Student: The target is biotin--[acetyl-CoA-carboxylase] ligase from a Rhodospirillaceae bacterium, possibly just one domain of it. The binder is a minibinder of 73 residues.
Target sequence: MAKRVLTHVKKSDPRRSLNDIKLPDFINVIKKESTGSTNEDMALLAKQGIAPWTVVQALVQTSGRGRHGKSWDSQIGNLFMSLLLRPAVNRVRWGELSLLSAITVASTLSDYIDNQMIQVKWPNDVLINGKKIAGILLEVADFYVEEPSVIVGIGINISKAPEKFEYPVTCINEYNSDHISVDDVLISLLHHFVCWFHIWEDIGFGAIKDEWMRRAFKLDGSVSVETKNGVMSEYKFRGIDMEGAMLLDDENGNRSRIRAGKVRFL
Starting binder sequence: MDDQEDALADAFLRIYDRLKRYSSKGDKNPRWLKFYERRLQDLVRRFLKTVFGFDDDAVEDFVKRILRRLRRR

Structure prediction before any mutation:
Amino acid sequence: MAKRVLTHVKKSDPRRSLNDIKLPDFINVIKKESTGSTNEDMALLAKQGIAPWTVVQALVQTSGRGRHGKSWDSQIGNLFMSLLLRPAVNRVRWGELSLLSAITVASTLSDYIDNQMIQVKWPNDVLINGKKIAGILLEVADFYVEEPSVIVGIGINISKAPEKFEYPVTCINEYNSDHISVDDVLISLLHHFVCWFHIWEDIGFGAIKDEWMRRAFKLDGSVSVETKNGVMSEYKFRGIDMEGAMLLDDENGNRSRIRAGKVRFL
Amino acid sequence: MDDQEDALADAFLRIYDRLKRYSSKGDKNPRWLKFYERRLQDLVRRFLKTVFGFDDDAVEDFVKRILRRLRRR
């Protein structure tokens, strides 16, 4: 009755903020003050049969994970979340979600940072002016053959840039001095994710590839790729193919592709 | 080209219909649905330009056709 009328949020900003638009009811956010890893929490929930579009968010992770067994520094004031999905597309395509997640993060960051500064670095890094701002980790939860799931872990540096000795890192607040709520970033991220996910699932990877290529870090530049026994060879980076593999041209113009490996952008 | 264009329009409408079915029973036109409609339109516009090579007028004509089909539903 009278309780069905939603209150419209009035804004002085000409464009409406995503933070004023509540999430759809099919998205369930579970918030934790502290946990080991949100991906591990989600794996347990997936084993218990929790619905897709469930999110675990933590203020602090004590054992945050990155790719290849590396850790993810998980300080308070940054976003740490895991999203459970059960895509309708063939499981061979689920790796495409890493690239989709990167452009989703990039779309989210454009609400806070000049869009021209936002780049994606193959295979799953999001950069601002060449500095890493977000990490993405996919894990398959295949406990039951009839309901396999994918867990999308995302960490975004908002208020603090963790110290990294291997390469430079940054956060949103280095480019935007406003107070930025972690919850507001999460809400924006999820809205963008719904849009990109349904484009991907119903239209295909082509739109994801196009957006990814538009943001590609050092496209057509030189890269060094580690081959057998640690030998580094130089190539030209020519983008990604329709499976998300890195395309490389040698000095003679012969094309090759890789799906994984150590790549140094020169 | 026309067959691929029709498939894109149909996919847009299927996405919208699926999202609309997730609306709460008390709110048949939630504000997030309007945001998703605008976002989907923007993505379709860019896809038409980059993949099909549409100019601006052809893009807007296509989007207008989608919106008319949407409103008739």
């Amino acid at each position: 009755m009278a309780k069905r009328v939603l209150t419209h949020v009035k804004k002085s900003d000409p464009r409406r903020s995503l933070n004023d638009i509540k999430l759809p009811d099919f998205i369930n956010v579970i918030k934790k003050e502290s946990t080991g890893s949100t991906n591990e929490d989600m794996a347990l929930l997936a084993k218990q049969g929790i619905a897709p579009w469930t999110v675990v968010q933590a203020l602090v992770q004590t054992s945050g994970r990155g790719r290849h067994g590396k850790s993810w520094d998980s300080q308070i004031g940054n976003l740490f979340m895991s999203l459970l999905l059960r895509p309708a597309v063939n499981r061979v395509r689920w790796g495409e979600l890493s690239l989709l997640s990167a452009i989703t993060v990039a779309s989210t960051l454009s609400d806070y940072i000049d869009n021209q500064m936002i780049q994606v670095k193959w295979p799953n890094d999001v950069l601002i002016n060449g500095k890493k701002i977000a990490g993405i980790l996919l894990e398959v939860a295949d406990f039951y053959v009839e309901e396999p799931s994918v867990i999308v872990g995302i960490g975004i540096n908002i208020s603090k840039a963790p110290e990294k000795f291997e390469y430079p890192v940054t956060c949103i607040n280095e480019y935007n001095s406003d107070h930025i709520s972690v919850d507001d970033v999460l809400i924006s991220l999820l809205h963008h994710f719904v849009c990109w996910f349904h484009i991907w699932e119903d239209i295909g990877f082509g739109a994801i590839k196009d957006e990814w290529m538009r943001r590609a870090f050092k496209l057509d530049g030189s890269v060094s790729v580690e081959t057998k026994n640690g030998v580094m060879s130089e190539y030209k980076f020519r983008g990604i193919d329709m499976e998300g593999a890195m395309l490389l041209d040698d000095e003679n113009g012969n094309r090759s592709r890789i799906r994984a490996g150590k790549v140094r952008f020169l | 080209m026309d067959d691929q264009e029709d498939a894109l329009a149909d996919a847009f409408l299927r996405i919208y219909d699926r999202l609309k079915r997730y609306s709460s029973k008390g709110d048949k036109n939630p504000r997030w649905l309007k945001f998703y409609e605008r976002r989907l339109q923007d993505l379709v516009r860019r896809f038409l330009k980059t993949v099909f090579g549409f100019d601006d007028d052809a893009v807007e004509d296509f989007v207008k056709r989608i919106l008319r089909r949407l409103r008739r539903r």
Where on the target does the binder sit?

Tutor: Mostly on target helices between Ile187 and Arg214, with a loop from Ile21 to Phe26 at the edge. The surface is mixed: greasy residues such as Trp196, Ile199 and Ile203 lie among histidines and the acidic Asp202, Asp210 and Glu211. The binder covers it with two helices. Structures and binding effects here are all computed predictions; none has been measured.

Student: Trial 1 is the mutation L43V, in the middle of the binder's second helix. Is binding impaired by it?

Tutor: Not at all; it's predicted to be enhanced, and L43V joins the parent sequence. Leu43 packs on the target's Trp196 and Ile199, and Val43 packs on the same two. Both side chains are greasy, and the contacts at this position don't explain the gain. Elsewhere, the binder's Arg18 picks up an H-bond to the target's His198.

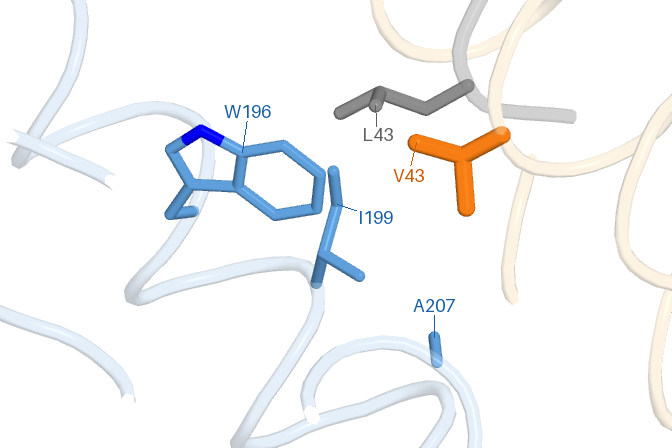
L43V, with the old side chain in gray, the new one in orange, and the target's Trp196, Ile199 and Ala207 in blue. Dashes in these pictures mark polar contacts in a single prediction; the text goes by what most predictions agree on, which may be fewer bonds.

Student: Trial 2 is R18Y, on the first helix. How would you characterise its impact on the bound state?

Tutor: The bound state is predicted to be strongly destabilised, so the parent sequence stays as it was. Arg18 packs on and H-bonds to the target's His198 and forms a salt bridge with Asp202. With Tyr18 the model finds no arrangement it trusts, so there are no new contacts to read. A likely reason is charge: tyrosine can't pair with Asp202 as arginine does.

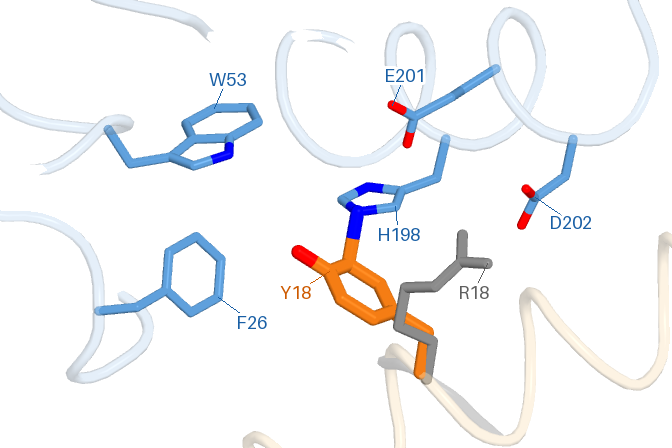
R18Y beside the target's Phe26, Trp53, His198, Glu201 and Asp202.

Student: Trial 3 combines A11N, I15N and R18Y, all on the first helix. Is this variant an improvement over the parent sequence for binding the target?

Tutor: No, it's predicted to be a large step backward, and it isn't kept. In the parent sequence, Ala11 packs on the target's Asp202 and Ile203, while Ile15 covers His198, Ile199, Asp202 and Ile203. The variant again yields no trustworthy pose. R18Y alone was already very costly, so the share of the two asparagines can't be separated, though polar side chains probably suit the greasy Ile199 and Ile203 poorly.

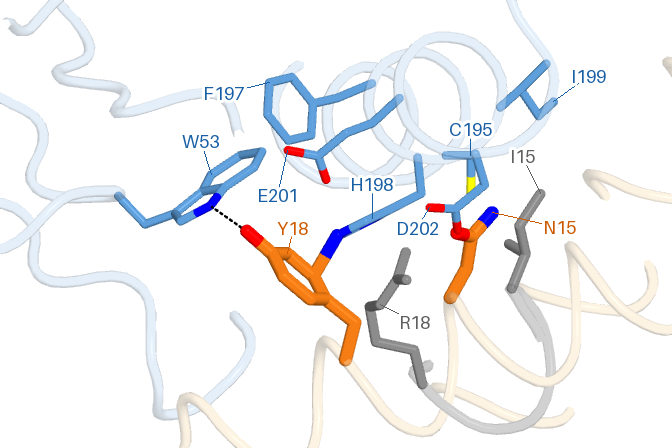
R18Y and I15N beside the target's Trp53, Cys195, Phe197, His198, Ile199, Glu201 and Asp202.

Student: Trial 4 is V51Q, towards the end of the second helix. How's binding affected?

Tutor: Positively, and by a large predicted margin, so V51Q is carried forward. Val51 has no steady contact with the target, and Gln51 only grazes Asp210. Polar glutamine may sit more comfortably than valine near that acidic residue, but so slight a contact doesn't account for so large a gain.

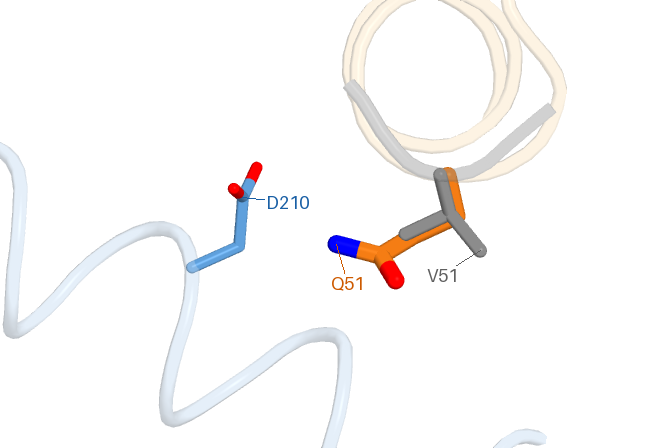
V51Q beside the target's Asp210.

Student: Trial 5 puts I15Y, Y22M and V43N together. For binding to the target, is that an upgrade or a downgrade?

Tutor: A downgrade, and a large one by prediction; the parent sequence stands. Ile15 packs on the target's His198, Asp202 and Ile203, Tyr22 on Phe26 and His198, and Val43 on Trp196 and Ile199. No confident arrangement survives the three changes. They remove an aromatic ring at 22 and put a polar group against greasy neighbours at 43, either of which could hurt, but the trial can't say which mutation matters most.

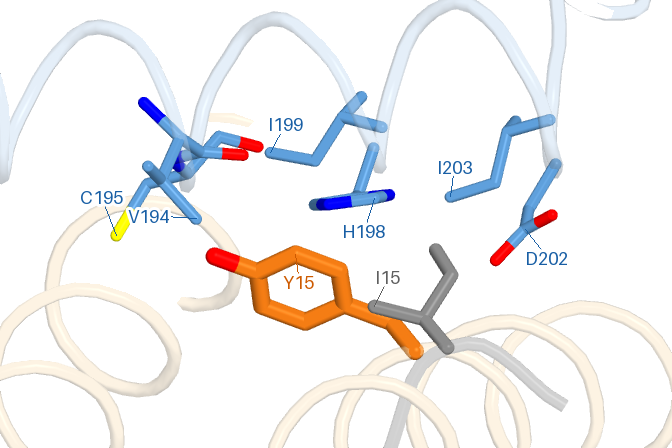
I15Y beside the target's Val194, Cys195, His198, Ile199, Asp202 and Ile203.

Student: Trial 6 is R31E, on the second helix near the target's loop. In which direction does it push binding?

Tutor: Nowhere; predicted binding stays put, and the mutation isn't adopted. Arg31 packs on the target's Ile21 and H-bonds to the backbone of Asp20. Glu31 keeps the packing but loses the H-bond. That bond probably contributes little, since even a reversal of charge leaves the prediction about level.

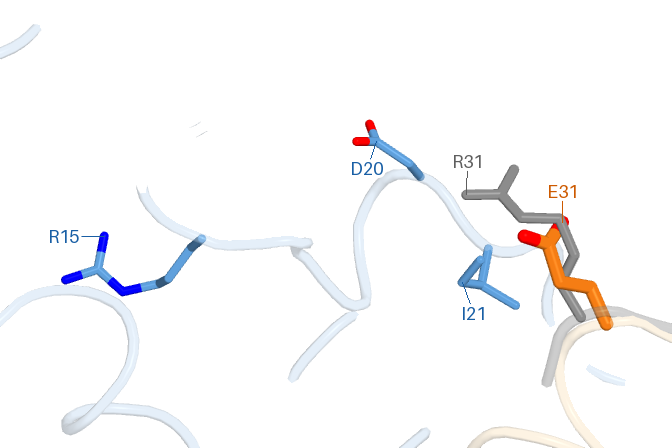
R31E beside the target's Arg15, Asp20 and Ile21.

Student: Trial 7 is A11K, on the first helix. Is binding impaired by it?

Tutor: Yes, severely impaired, according to the prediction, and the parent sequence is unchanged. Ala11 packs on the target's Asp202 and Ile203; Lys11 keeps only Ile203. The binder's Leu8 also loses its packing on Ile203. The likely problem is size: a long, charged chain takes the place of a very small one.

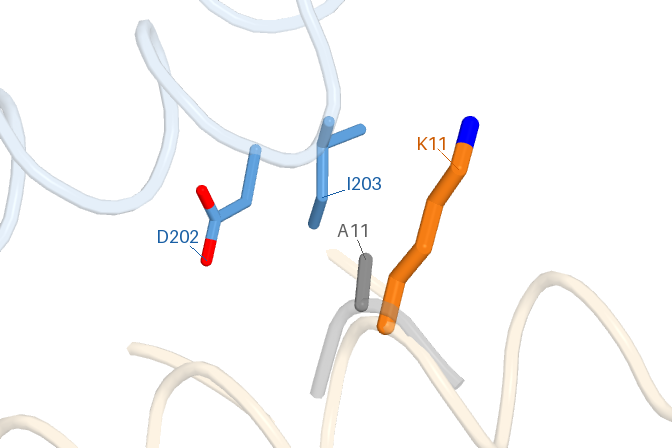
A11K beside the target's Asp202 and Ile203.

Student: Trial 8 is V43F, which returns to position 43. How would you characterise its impact on the bound state?

Tutor: The bound state is predicted to be essentially unaltered, so Val43 stays. Phe43 keeps Trp196 and Ile199 and adds the target's Ile203 and Ala207. Meanwhile, the binder's Leu8 loses Ile203, Ala11 loses Asp202 and Phe47 loses Gly206. The extra greasy contact is perhaps offset by those small losses.

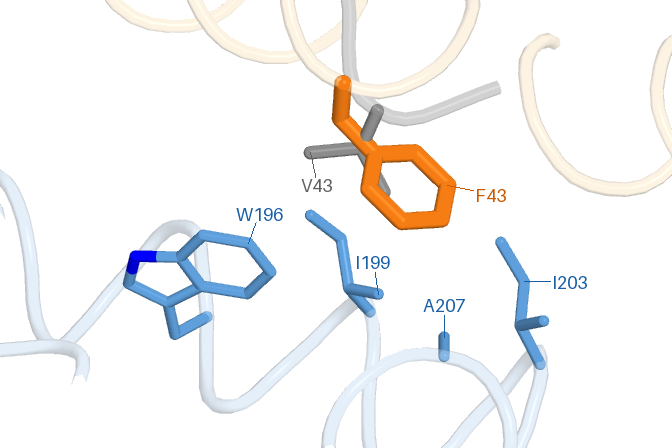
V43F beside the target's Trp196, Ile199, Ile203 and Ala207.

Student: Trial 9 joins G26L, in the loop between the helices, with R46L and F47M on the second helix. Is this variant an improvement over the parent sequence?

Tutor: Yes, a predicted improvement, and all three mutations are carried forward. Gly26 has no steady contact, whereas Leu26 packs on the target's Lys22, Leu23 and Pro24. Arg46 has a salt bridge with Glu211 but sits near the like-charged Arg214; Leu46 gives up the salt bridge and packs on Asp210, Glu211 and Arg214. Met47 keeps Ile203 and Ala207 but not Gly206. The new greasy contact at 26 may help, but the whole pose shifts and the three effects can't be separated.

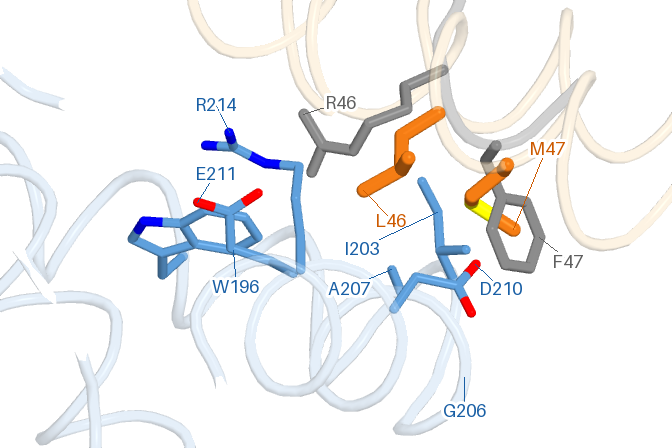
R46L and F47M beside the target's Trp196, Ile203, Gly206, Ala207, Asp210, Glu211 and Arg214.

Student: Trial 10 is K25Y, also in the loop. How's binding affected?

Tutor: Negatively, by prediction, so Lys25 remains. Lys25 has no steady target contact, while Tyr25 packs on the target's Asp25 and H-bonds to its backbone. Yet the binder's Leu26 loses Lys22, and its Asp27 loses both a backbone H-bond and packing with Ile21. The bulky ring possibly gains its own contacts at its neighbours' expense.

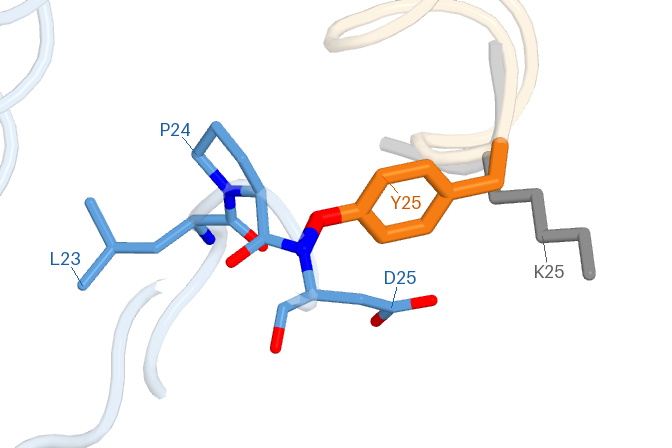
K25Y beside the target's Leu23, Pro24 and Asp25.

Student: Trial 11 combines R18K, R21A and R39Q. Upgrade or downgrade?

Tutor: A downgrade, the prediction says, and none of the three is kept. Lys18 holds on to the packing on His198 and the salt bridge with Asp202 but loses Arg18's H-bond to His198. Position 21 has no steady contact before or after. Gln39 keeps Cys195 and gains Trp196 and an H-bond to His192. The lost H-bond at 18 may matter, but no single mutation can be blamed.

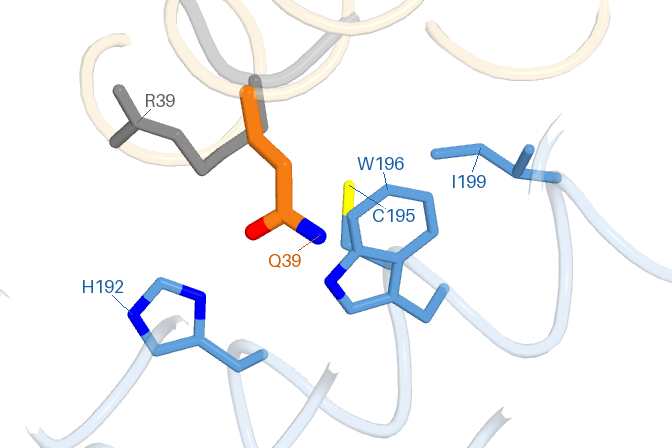
R39Q beside the target's His192, Cys195, Trp196 and Ile199.

Student: Trial 12 is I15A, on the first helix. In which direction does it push binding?

Tutor: Downward, in the prediction, so Ile15 stays. Ile15 packs on the target's His198, Ile199, Asp202 and Ile203, and Ala15 reaches only Asp202. Alanine is greasy too, so the shortfall is probably one of size: it's too small to fill the space.

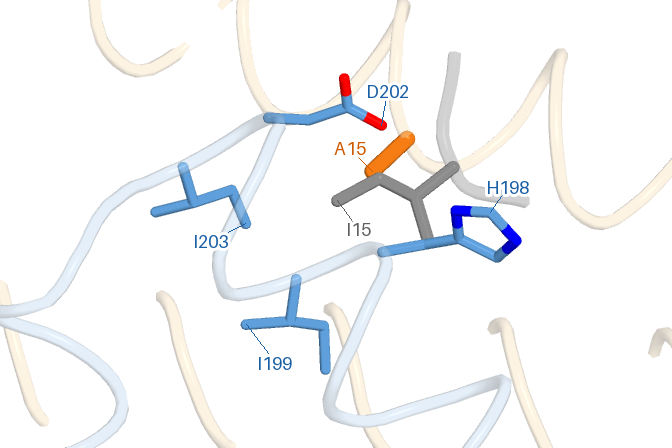
I15A beside the target's His198, Ile199, Asp202 and Ile203.

Student: Trial 13 brings together A11K, F12T and T50R. Is binding impaired?

Tutor: Yes, badly impaired as modelled, and the parent sequence holds. Lys11 packs on Asp202 and Ile203, and Thr12 just grazes Ile203, where Phe12 had no steady contact. Thr50 H-bonds to Asp210; Arg50 H-bonds to that residue's backbone and also packs on Arg214, a like charge. A11K was very costly alone on an earlier parent sequence, so it may be largely responsible here, but this trial doesn't isolate it.

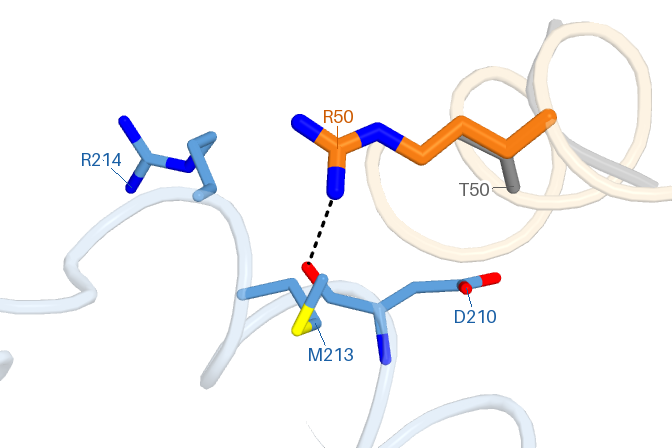
T50R beside the target's Asp210, Met213 and Arg214.

Student: Trial 14 is F12T by itself. How would you characterise its impact on the bound state?

Tutor: The bound state is predicted to be destabilised, and Phe12 is retained. Phe12 has no steady target contact, and Thr12 merely brushes Ile203. Farther away, the binder's Trp32 loses Ile187 and Leu46 loses Glu211 and Arg214. Nothing at position 12 itself explains the drop; perhaps the large greasy ring supports the binder's own structure.

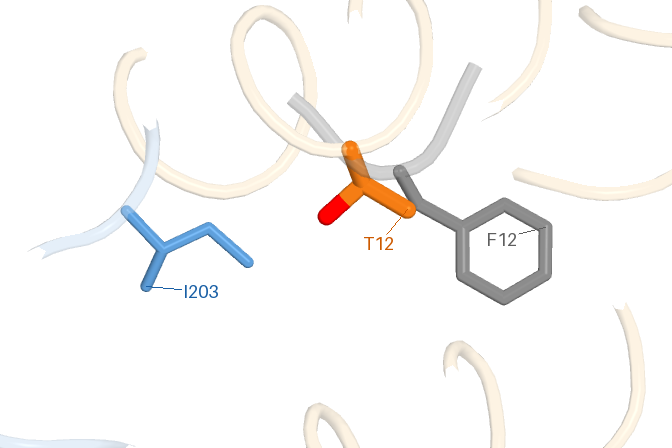
F12T beside the target's Ile203.

Student: Trial 15 is Y36R, on the second helix. Is it an improvement over the parent sequence?

Tutor: No, it's a large step backward by prediction, so Tyr36 stays. Tyr36 packs on the target's His191 and H-bonds to it. With Arg36 the model offers no reliable pose. Arginine can form H-bonds too, so the loss of the aromatic ring is a plausible reason.

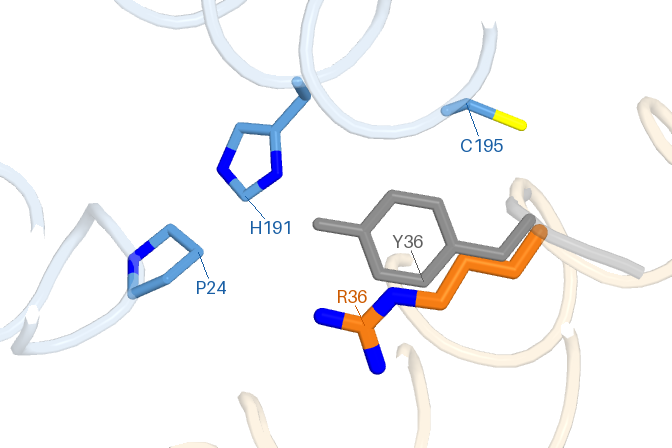
Y36R, with the variant laid onto the earlier design's pose, beside the target's Pro24, His191 and Cys195.

Student: So which sequence is the overall best?

Tutor: The parent sequence left by trial 9, which carries L43V, V51Q, G26L, R46L and F47M. It's predicted to bind far better than the starting design.
Final binder sequence: MDDQEDALADAFLRIYDRLKRYSSKLDKNPRWLKFYERRLQDVVRLMLKTQFGFDDDAVEDFVKRILRRLRRR

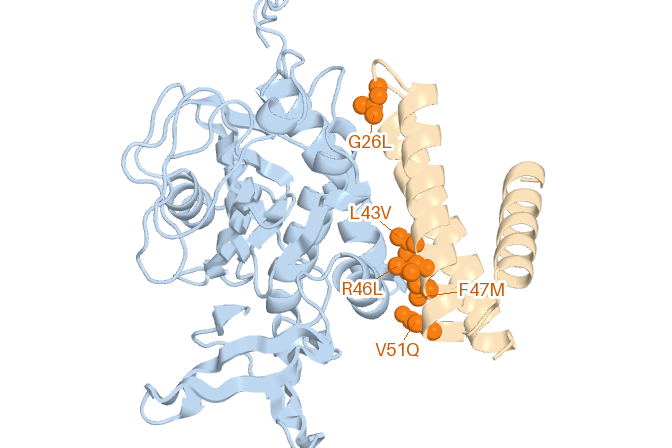
The whole final complex, with the target in pale blue, the binder in pale orange, and the side chains that differ from the start as orange spheres.

Student: What does this target want from a binder?

Tutor: On the first helix, the predictions favor a small residue at 11, where lysine alone is very costly. They favor a large greasy one at 15: alanine is too small, and asparagine and tyrosine appear only in failed combinations. Position 18 favors arginine, which pairs with Asp202 and H-bonds to His198; tyrosine is very costly there, and lysine is untested alone. Phe12 is worth keeping, although its contacts don't show why.

On the second helix, Tyr36 looks essential for His191. Position 43 wants a greasy side chain: valine is predicted to beat leucine and to match phenylalanine, while asparagine was tried only in a losing group. Glutamine is strongly favored over valine at 51, near Asp210. Position 31 tolerates either charge.

Leucine at 26 and 46 and methionine at 47 are favored as a set, with their separate merits unknown. Beside them in the loop, tyrosine at 25 is best avoided. The verdicts on positions 22, 39 and 50 stay open, since each was changed only alongside others.